# Minibinder variants against a Solobacterium Mga helix-turn-helix protein

The target is the Mga helix-turn-helix domain-containing protein from Solobacterium.

Target sequence: MKTSLTKIQLQHMIQENLTNIFYPRNYLTFLKQLCYFHEESTENIILIFTQCPTATYVLTYKAWQRYHRTVRRGYTAISLLSDSNNYEQLRAVFDITHTVGKEFTPKHVDININQLSRILIFLSSTVATDTILSITSDDITTQTKHALQRYIYHLIRSRFAQYSSTEIEMKSILYCICFYYGIDVSEYNFSSITLWAKQKTNHDLREALNVIRCITAFLIDTINYIYLSHEYS

Starting binder: GETPLQRAERIMAEFKRVLEENDADPELFQRAMDGEVQLSPQALADLLRRVNDVVQEQMALLDELIAAFYGQ

Modelled complex:
């Protein structure tokens, strides 16, 4: 029996827009959205990117009403696949910029330097690094961010060391973690991403995005557990 | 069989369970490190050990997660 035509259309949209992700500007936009929506499936992140590449925080119409916000007239919902596999209605969401009402601050937008310093100190004590102990600069904020970036780089690289052909995945994960925690990413570029992607099947491309999303989400949740634990209590 | 993504999602569910169902109390750890609460040296050491044990378990699950994609 046929599924919902809307589900078929969304799966078609994913397939038709997968390769569009792998152009340098599009790839950076996608990675930023992956950070914002790291708890969503890869398929839903692709759907958000395709339908609203400027989205940073989405909720259903009803959920926005609970926060005393309403959707502005003239904005179309972002259609997502639902988690349920028994009976499916698609999930319809709206970006915060398409709403008006009570002030709302997404919790993942800004993590300050004091939070970053505590995360780095704790990670250094549990994973053995000397990076945090080297900070002696007048600009403690910049030095802390560089130390965290270096620590995360070493963590990721050591865990991928036994596997070949993982450079794009590691670089993407590092970019995402740095972006999520407010570490400067302006020096990152993915100018080779299109050529890299041309050597891949659609299956390989989706698997690469699955790796990036799963590892990024895992690391964000683990780091946040150390510092933002009141969310889990 | 189970696909790499399906195995990865099962591992992700397990790590979330570990974060939600432990007695490490990372919030108390953060407050002790900030000086908001005073703990005896032994109580602080025990707290540090419990939080570190959770993080070390997470790092082992991370290795399994990476292996779910590349170890087959």
């Amino acid at each position: 029996m046929k599924t919902s035509l809307t589900k078929i259309q969304l799966q078609h949209m994913i397939q038709e827009n997968l390769t569009n992700i792998f152009y340098p500007r599009n790839y950076l936009t996608f990675l930023k959205q992956l950070c914002y929506f790291h708890e969503e499936s890869t398929e839903n992140i692709i759907l958000i990117f395709t339908q609203c590449p400027t989205a940073t925080y989405v909720l259903t119409y009803k959920a926005w009403q609970r926060y005393h916000r309403t959707v502005r007239r003239g904005y179309t919902a972002i259609s997502l696949l639902s988690d349920s596999n028994n009976y499916e209605q698609l999930r319809a969401v709206f970006d915060i910029t398409h709403t008006v009402g009570k002030e709302f601050t997404p919790k993942h937008v800004d993590i300050n330097i004091n939070q970053l310093s505590r995360i780095l100190i704790f990670l250094s004590s549990t994973v053995a690094t000397d990076t945090i102990l080297s900070i002696t600069s007048d600009d403690i904020t910049t030095q802390t961010k560089h130390a965290l970036q270096r620590y995360i780089y070493h963590l990721i690289r050591s865990r991928f060391a036994q596997y070949s052909s993982t450079e794009i995945e590691m670089k993407s994960i590092l970019y995402c973690i740095c972006f999520y925690y407010g570490i400067d990413v302006s020096e990152y570029n993915f100018s080779s991403i299109t050529l890299w992607a041309k050597q891949k099947t659609n299956h390989d491309l989706r698997e690469a995005l699955n790796v990036i999303r799963c590892i990024t989400a895992f690391l964000i949740d683990t780091i946040n557990y150390i510092y933002l634990s009141h969310e889990y209590s | 069989g189970e696909t790499p993504l399906q195995r990865a999602e099962r591992i992700m569910a397990e790590f979330k369970r570990v974060l939600e169902e432990n007695d490490a109390d990372p919030e108390l750890f953060q407050r002790a490190m900030d000086g908001e609460v005073q703990l005896s040296p032994q109580a602080l050491a025990d707290l540090l050990r419990r939080v570190n044990d959770v993080v070390q378990e997470q790092m082992a699950l991370l290795d399994e997660l990476i292996a779910a994609f590349y170890g087959q």

All structures and binding effects here are computed predictions, and none has been measured.

## The binder's ends and the central patch

With glutamate in place of Leu5 and glutamine in place of Gly71, the first candidate's predicted binding falls far behind that of the starting design. Binder Leu5 rests against target Asn210 and Gly71 grazes target Tyr163, but neither replacement holds a steady contact. The binder also shifts, losing the hydrogen bond from its Asn22 to target Tyr225. The starting design remains the template, meaning the best design so far, from which each candidate is made.

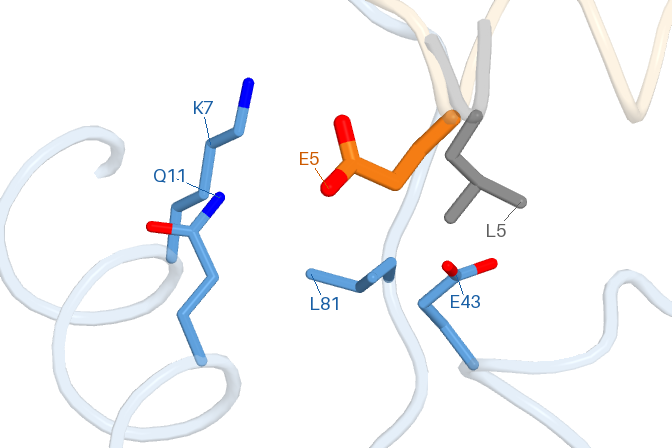
Glutamate (orange) in place of Leu5 (gray), with the old binder laid onto the new pose and target Lys7, Gln11, Glu43 and Leu81 in blue. In every panel, a dashed line is a polar contact in that particular model; a bond that most other predictions lack is treated as absent in the text.

The binder is next modified with aspartate in place of Phe15 and tryptophan in place of Met59, and its predicted affinity rises sharply. On the second helix, Met59 lies against target Arg159, whereas tryptophan reaches target Leu155, Leu219 and Thr222. On the first helix, Asp15 still touches target Phe218 but puts a negative charge beside target Asp221. The likely reading is that a broad ring on a mostly nonpolar patch outweighs that repulsion, although neither mutation is tested alone. Both go into the template.

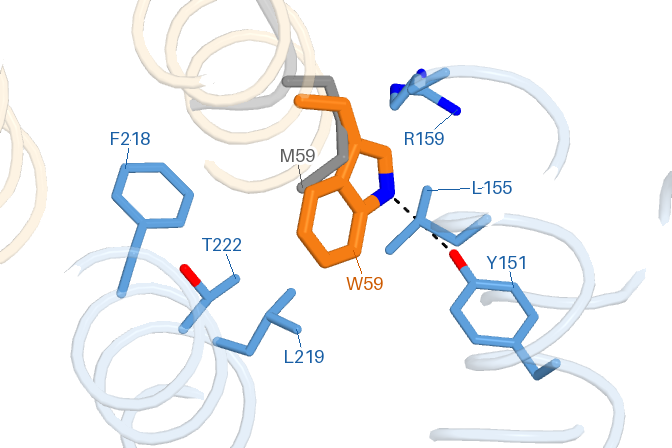
Tryptophan in place of Met59, among target Tyr151, Leu155, Arg159, Phe218, Leu219 and Thr222.

Next come glutamate in place of Asp34 and phenylalanine in place of Leu65, and modelled affinity worsens greatly. Binder Glu34 preserves the salt bridge to target Arg118. Binder Leu65 fits against target Cys214, Ile215 and Phe218, and phenylalanine loses Ile215. A flat ring may suit that spot less well than a branched chain, though such modest contact changes hardly explain so large a drop.

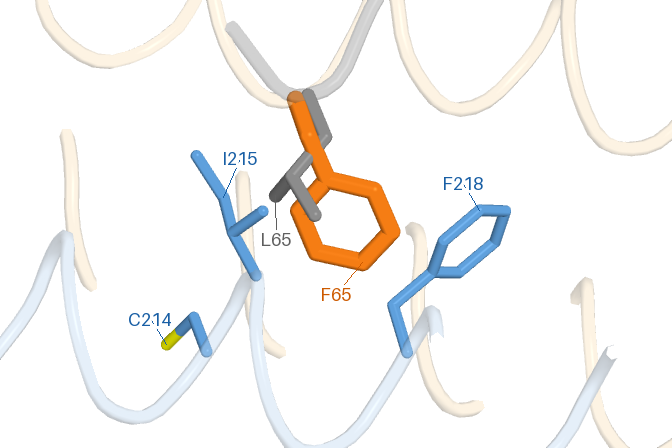
Phenylalanine in place of Leu65, beside target Cys214, Ile215 and Phe218.

## The second helix along target Arg159, Tyr163 and Cys214

The candidate with methionine in place of Leu5 and threonine in place of Asp63 is predicted to bind far less tightly than the template. It has no reliable placement on the target, so only the old contacts can guide us. Binder Asp63 forms a salt bridge with target Arg159, which neutral threonine cannot reproduce. That is a plausible cost, but disturbing binder Leu5 against target Asn210 could also matter.

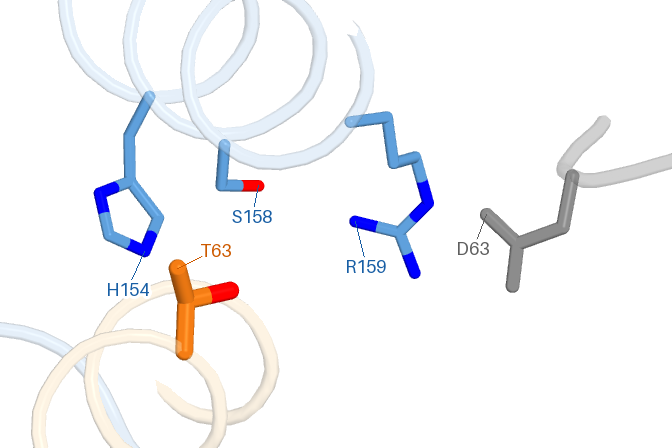
Threonine in place of Asp63, laid onto the earlier pose near target His154, Ser158 and Arg159.

All told, methionine in place of both Phe29 and Tyr70 gives much weaker computed binding, and the arrangement of the complex becomes uncertain. Binder Phe29 has no steady partner in this template, while Tyr70 nestles among target Phe160, Tyr163, Thr166 and Val211. Losing the ring from that partly aromatic cluster seems the likelier problem.

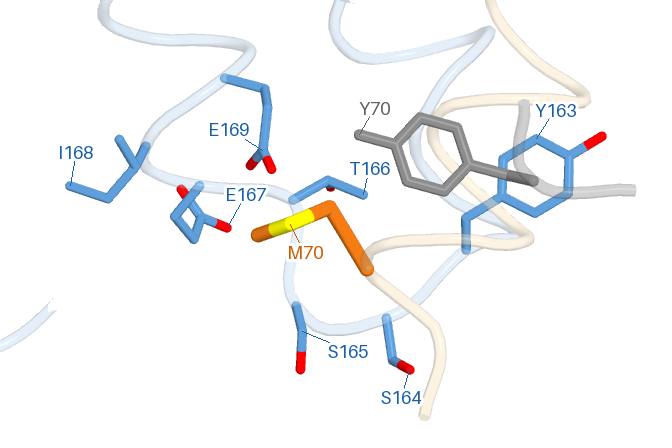
Methionine in place of Tyr70, laid onto the earlier pose near target Tyr163, Thr166 and Glu169.

Predicted binding with phenylalanine in place of Asn22 and tyrosine in place of Leu65 trails the template's by a wide margin. No dependable pose emerges. Phenylalanine cannot supply the side-chain hydrogen bond from binder Asn22 to target Tyr225, and tyrosine brings extra bulk and a hydroxyl to the nonpolar spot at target Cys214, Ile215 and Phe218. Either could be responsible.

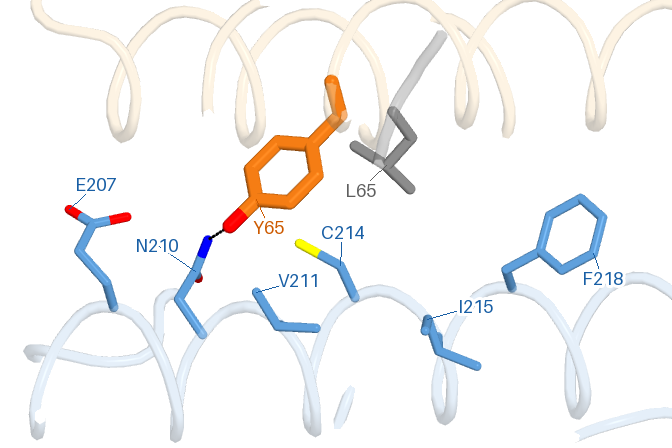
Tyrosine in place of Leu65, with target Val211, Cys214, Ile215 and Phe218.

## The rim at target Arg118 and Phe122

Here the binder takes valine in place of Pro4 and phenylalanine in place of Met33, and its predicted affinity holds about steady. Binder position 4 only brushes target Glu207 either way. Phe33 lies more fully against target Arg118 than methionine does, and contact with target Leu228 passes from binder Pro26 to Gln30. These adjustments apparently add little, and neither mutation is kept.

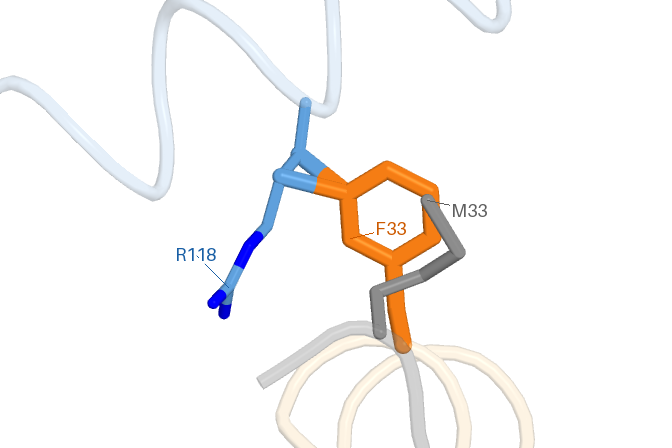
Phenylalanine in place of Met33, next to target Arg118.

Now take methionine in place of Gln30 and alanine in place of Leu65: expected affinity is much worse. Binder Met30 trades a hydrogen bond to the backbone of target Ile226 for contact with target Arg118 and Tyr227. Ala65 holds on to none of leucine's partners, presumably because a methyl group is too short. Leaving that nonpolar surface uncovered may be costly, though binder Asn22 also loses its hydrogen bond to target Tyr225.

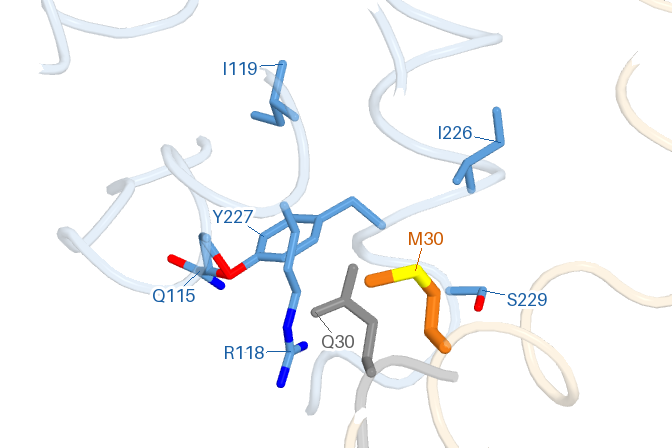
Methionine in place of Gln30, near target Arg118, Ile226 and Tyr227.

A candidate carrying phenylalanine in place of Asn52 and serine in place of Tyr70 is modelled as binding far less tightly than the template, and it cannot be positioned with confidence. Binder Asn52 sits against target Phe122, where a ring might crowd. Serine keeps a hydroxyl at position 70 but lacks the ring that meets target Phe160 and Tyr163, a possible weakness it shares with methionine.

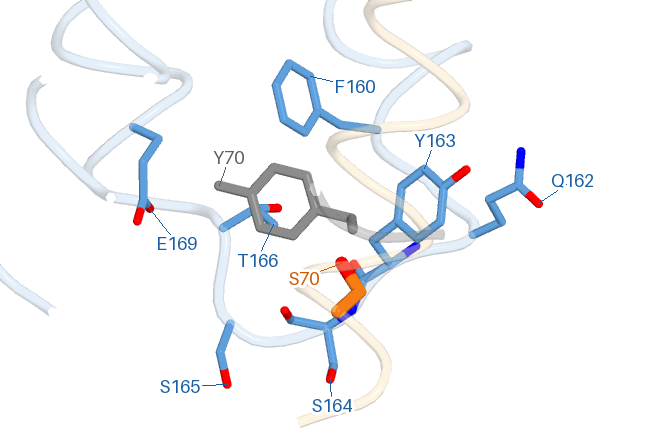
Serine in place of Tyr70, laid onto the earlier pose near target Phe160, Tyr163 and Thr166.

## Both helices across the target's nonpolar face

Taken together, tryptophan in place of Asp15 and valine in place of Trp59 make predicted binding much weaker, leaving no trustworthy pose. Valine is probably too small to span target Leu155, Leu219 and Thr222 as binder Trp59 does. Removing the negative charge near target Asp221 does not rescue the pair, and the bulk of Trp15 may carry its own cost.

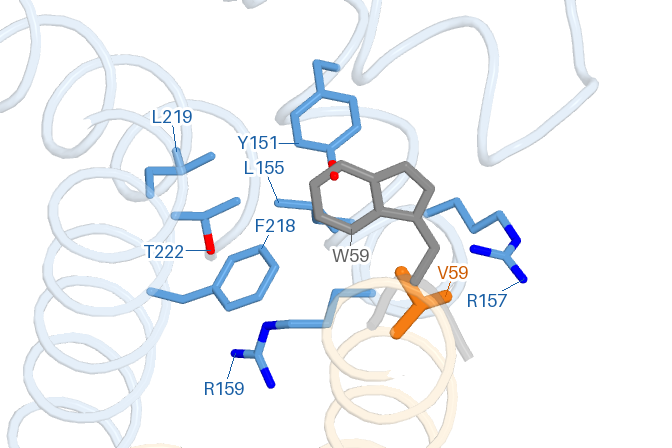
Valine in place of Trp59, with target Tyr151, Leu155, Leu219 and Thr222.

With phenylalanine in place of Leu19 and leucine in place of Asp63, computed binding lags far behind the template's. The new contacts are too uncertain to read. Binder Leu19 fits against target Asp221 and Tyr225, where a larger ring may sit poorly. Leucine at position 63, like threonine, gives up the charge that pairs with target Arg159.

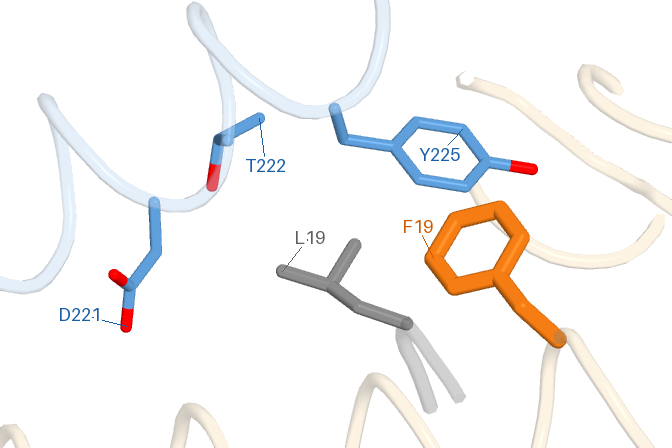
Phenylalanine in place of Leu19, laid onto the earlier pose beside target Asp221, Thr222 and Tyr225.

Asparagine in place of Met12 and threonine in place of Ala24 are the next mutations, and predicted affinity falls steeply. Binder Met12 covers target Cys214, Ala217 and Phe218. Asparagine hydrogen-bonds to the Cys214 backbone and still meets Phe218, but loses Ala217. Thr24 loses alanine's faint touch on target Tyr225, and nearby binder Asn22 loses its hydrogen bond there. The new polar contacts, including a salt bridge from binder Glu9 to target Arg213, seem not to repay these losses.

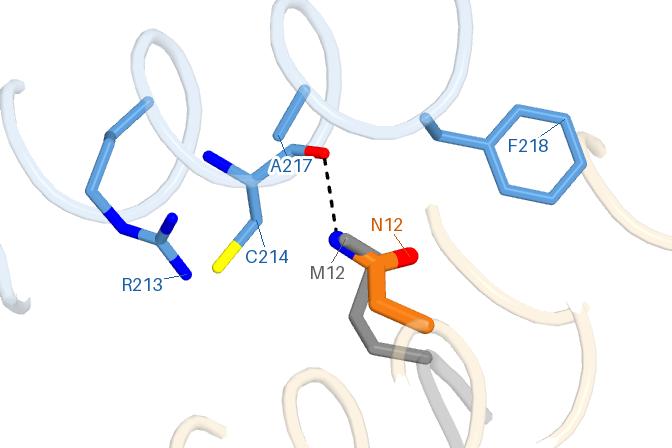
Asparagine in place of Met12, facing target Arg213, Cys214, Ala217 and Phe218.

For methionine in place of Leu48 and glutamate in place of Ile66, modelled affinity is greatly reduced, with no convincing placement. The swap at binder position 48, against target Phe122, is chemically mild. Binder Ile66 lies on target Arg159, Phe160 and Tyr163. Glutamate might look like a partner for the arginine, but burying its charge against the aromatic rings probably costs more than that pairing could return.

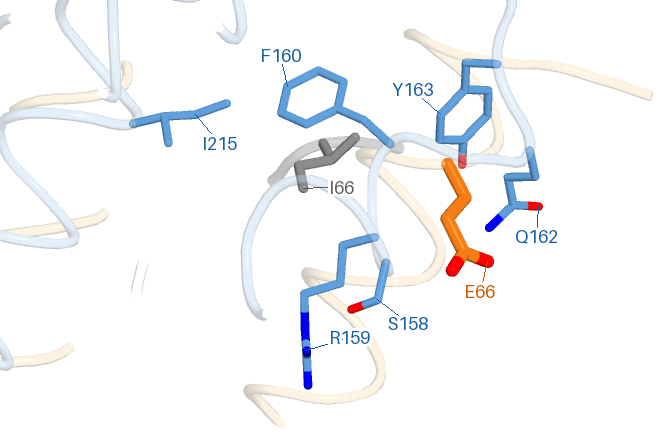
Glutamate in place of Ile66, laid onto the earlier pose near target Arg159, Phe160, Tyr163 and Ile215.

The candidate with tyrosine in place of Gln58 and asparagine in place of Trp59 is expected to bind much less tightly than the template. Its pose is unresolved. Binder Gln58 touches target Phe218 and hydrogen-bonds to target Thr222, a geometry tyrosine is unlikely to copy. Small, polar asparagine would also leave much of tryptophan's patch bare, so both mutations may hurt.

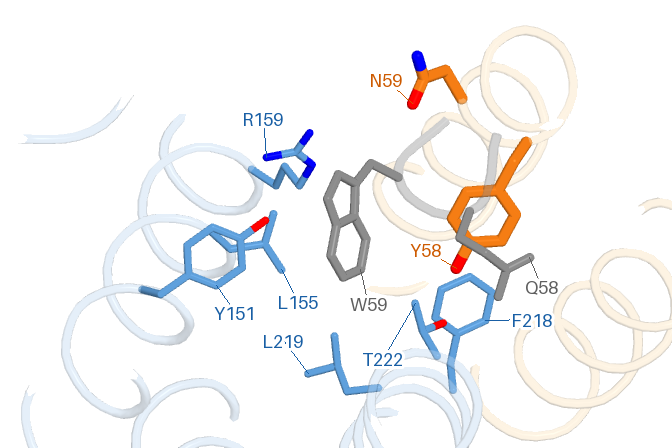
Tyrosine in place of Gln58 and asparagine in place of Trp59, laid onto the earlier pose near target Leu155, Phe218, Leu219 and Thr222.

## Around target Phe218, Thr222 and Ile226

Predicted binding with glutamine in place of Asp15 and isoleucine in place of Pro26 surpasses that of the template. Binder Gln15 removes the like charge beside target Asp221, stays against target Phe218, and hydrogen-bonds to that residue's backbone and to target Thr222. Ile26 keeps proline's contact with target Tyr225 and exchanges target Leu228 for Ile226.

Elsewhere, binder Asp23 gains a hydrogen bond to target Tyr225, while binder Met12 loses target Ala217 and Phe218. Relief of repulsion, new hydrogen bonds and nonpolar contact may all contribute. Both mutations are carried into the new template.

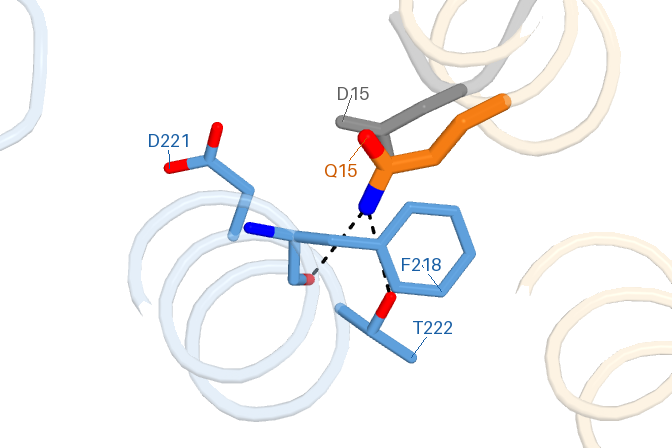
Glutamine in place of Asp15, beside target Phe218, Asp221 and Thr222.

Overall, tryptophan in place of Gln15 with isoleucine in place of Asn52 lowers computed affinity sharply. Locally both look reasonable: Trp15 meets target Phe218, Thr222 and Ile226 and hydrogen-bonds to Thr222, while Ile52 settles onto target Phe122 and Thr126. However, the bond to the Phe218 backbone disappears, as does the one from binder Gln58 to Thr222. The large ring may be disturbing its neighbours, though Ile52 could share the blame.

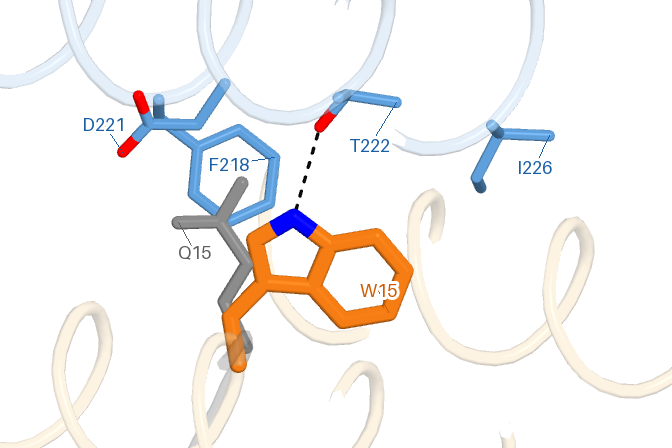
Tryptophan in place of Gln15, with target Phe218, Asp221, Thr222 and Ile226.

With asparagine in place of Pro4 and glycine in place of Leu62, predicted affinity is roughly maintained. Binder position 4 again just skims target Glu207. Leu62 lies on target Leu155 and Phe218, whereas glycine scarcely reaches Phe218. The contacts do not explain this tolerance, especially as glycine also tends to destabilize helices. The template stays unchanged.

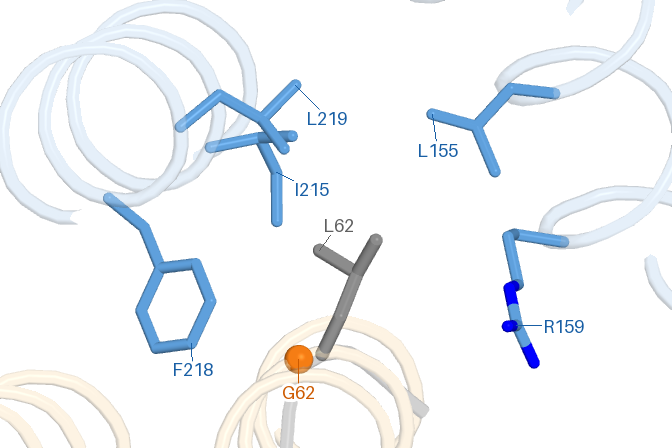
Glycine in place of Leu62, near target Leu155, Arg159, Ile215, Phe218 and Leu219.

The candidate with alanine in place of Gln30 and arginine in place of Gln56 is predicted to bind about as tightly as the template. Binder Gln30 hydrogen-bonds to the backbone of target Tyr225, Ile226 and Leu228, while alanine simply touches target His230. Arg56 loses only a marginal contact with target Thr126. Hydrogen bonds at an edge compete with water, which may be why these appear dispensable. Neither mutation is kept.

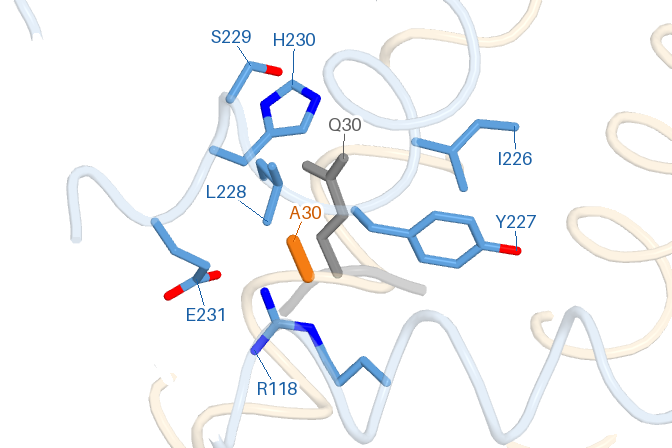
Alanine in place of Gln30, near target Ile226, Tyr227, Leu228 and His230.

## The interface as a whole

The best design overall has glutamine in place of Phe15, isoleucine in place of Pro26 and tryptophan in place of Met59. It is predicted to bind far better than the starting design, with a confidently modelled interface.

Its sequence: GETPLQRAERIMAEQKRVLEENDADIELFQRAMDGEVQLSPQALADLLRRVNDVVQEQWALLDELIAAFYGQ

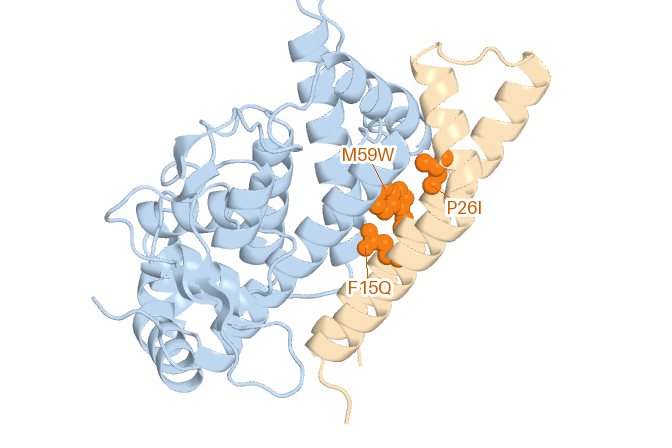
The whole final complex, with the target in pale blue, the binder in pale orange and the side chains that differ from the start as orange spheres.

Because the mutations come in pairs, each position's preference is an inference. On the binder's second helix, the predictions favor tryptophan at 59, which in the final design covers target Tyr151, Leu155, Phe218, Leu219 and Thr222 and hydrogen-bonds to Tyr151. They also favor leucine at 65 against target Cys214, Ile215 and Phe218, with nonpolar Ile66 and aromatic Tyr70 against target Phe160 and Tyr163. On the first helix, they favor nonpolar side chains at 12, 19 and 26.

The favored polar residues are glutamines at binder positions 15 and 58, both bonding to target Thr222, and aspartate at 63 opposite target Arg159. Binder positions 4, 30, 33, 56 and 62 each tolerate a substitution without a predicted gain. The predictions argue against shrinking 59, putting alanine or a ring at 65, charging 66, removing the ring at 70 or the charge at 63, and choosing aspartate or tryptophan over glutamine at 15.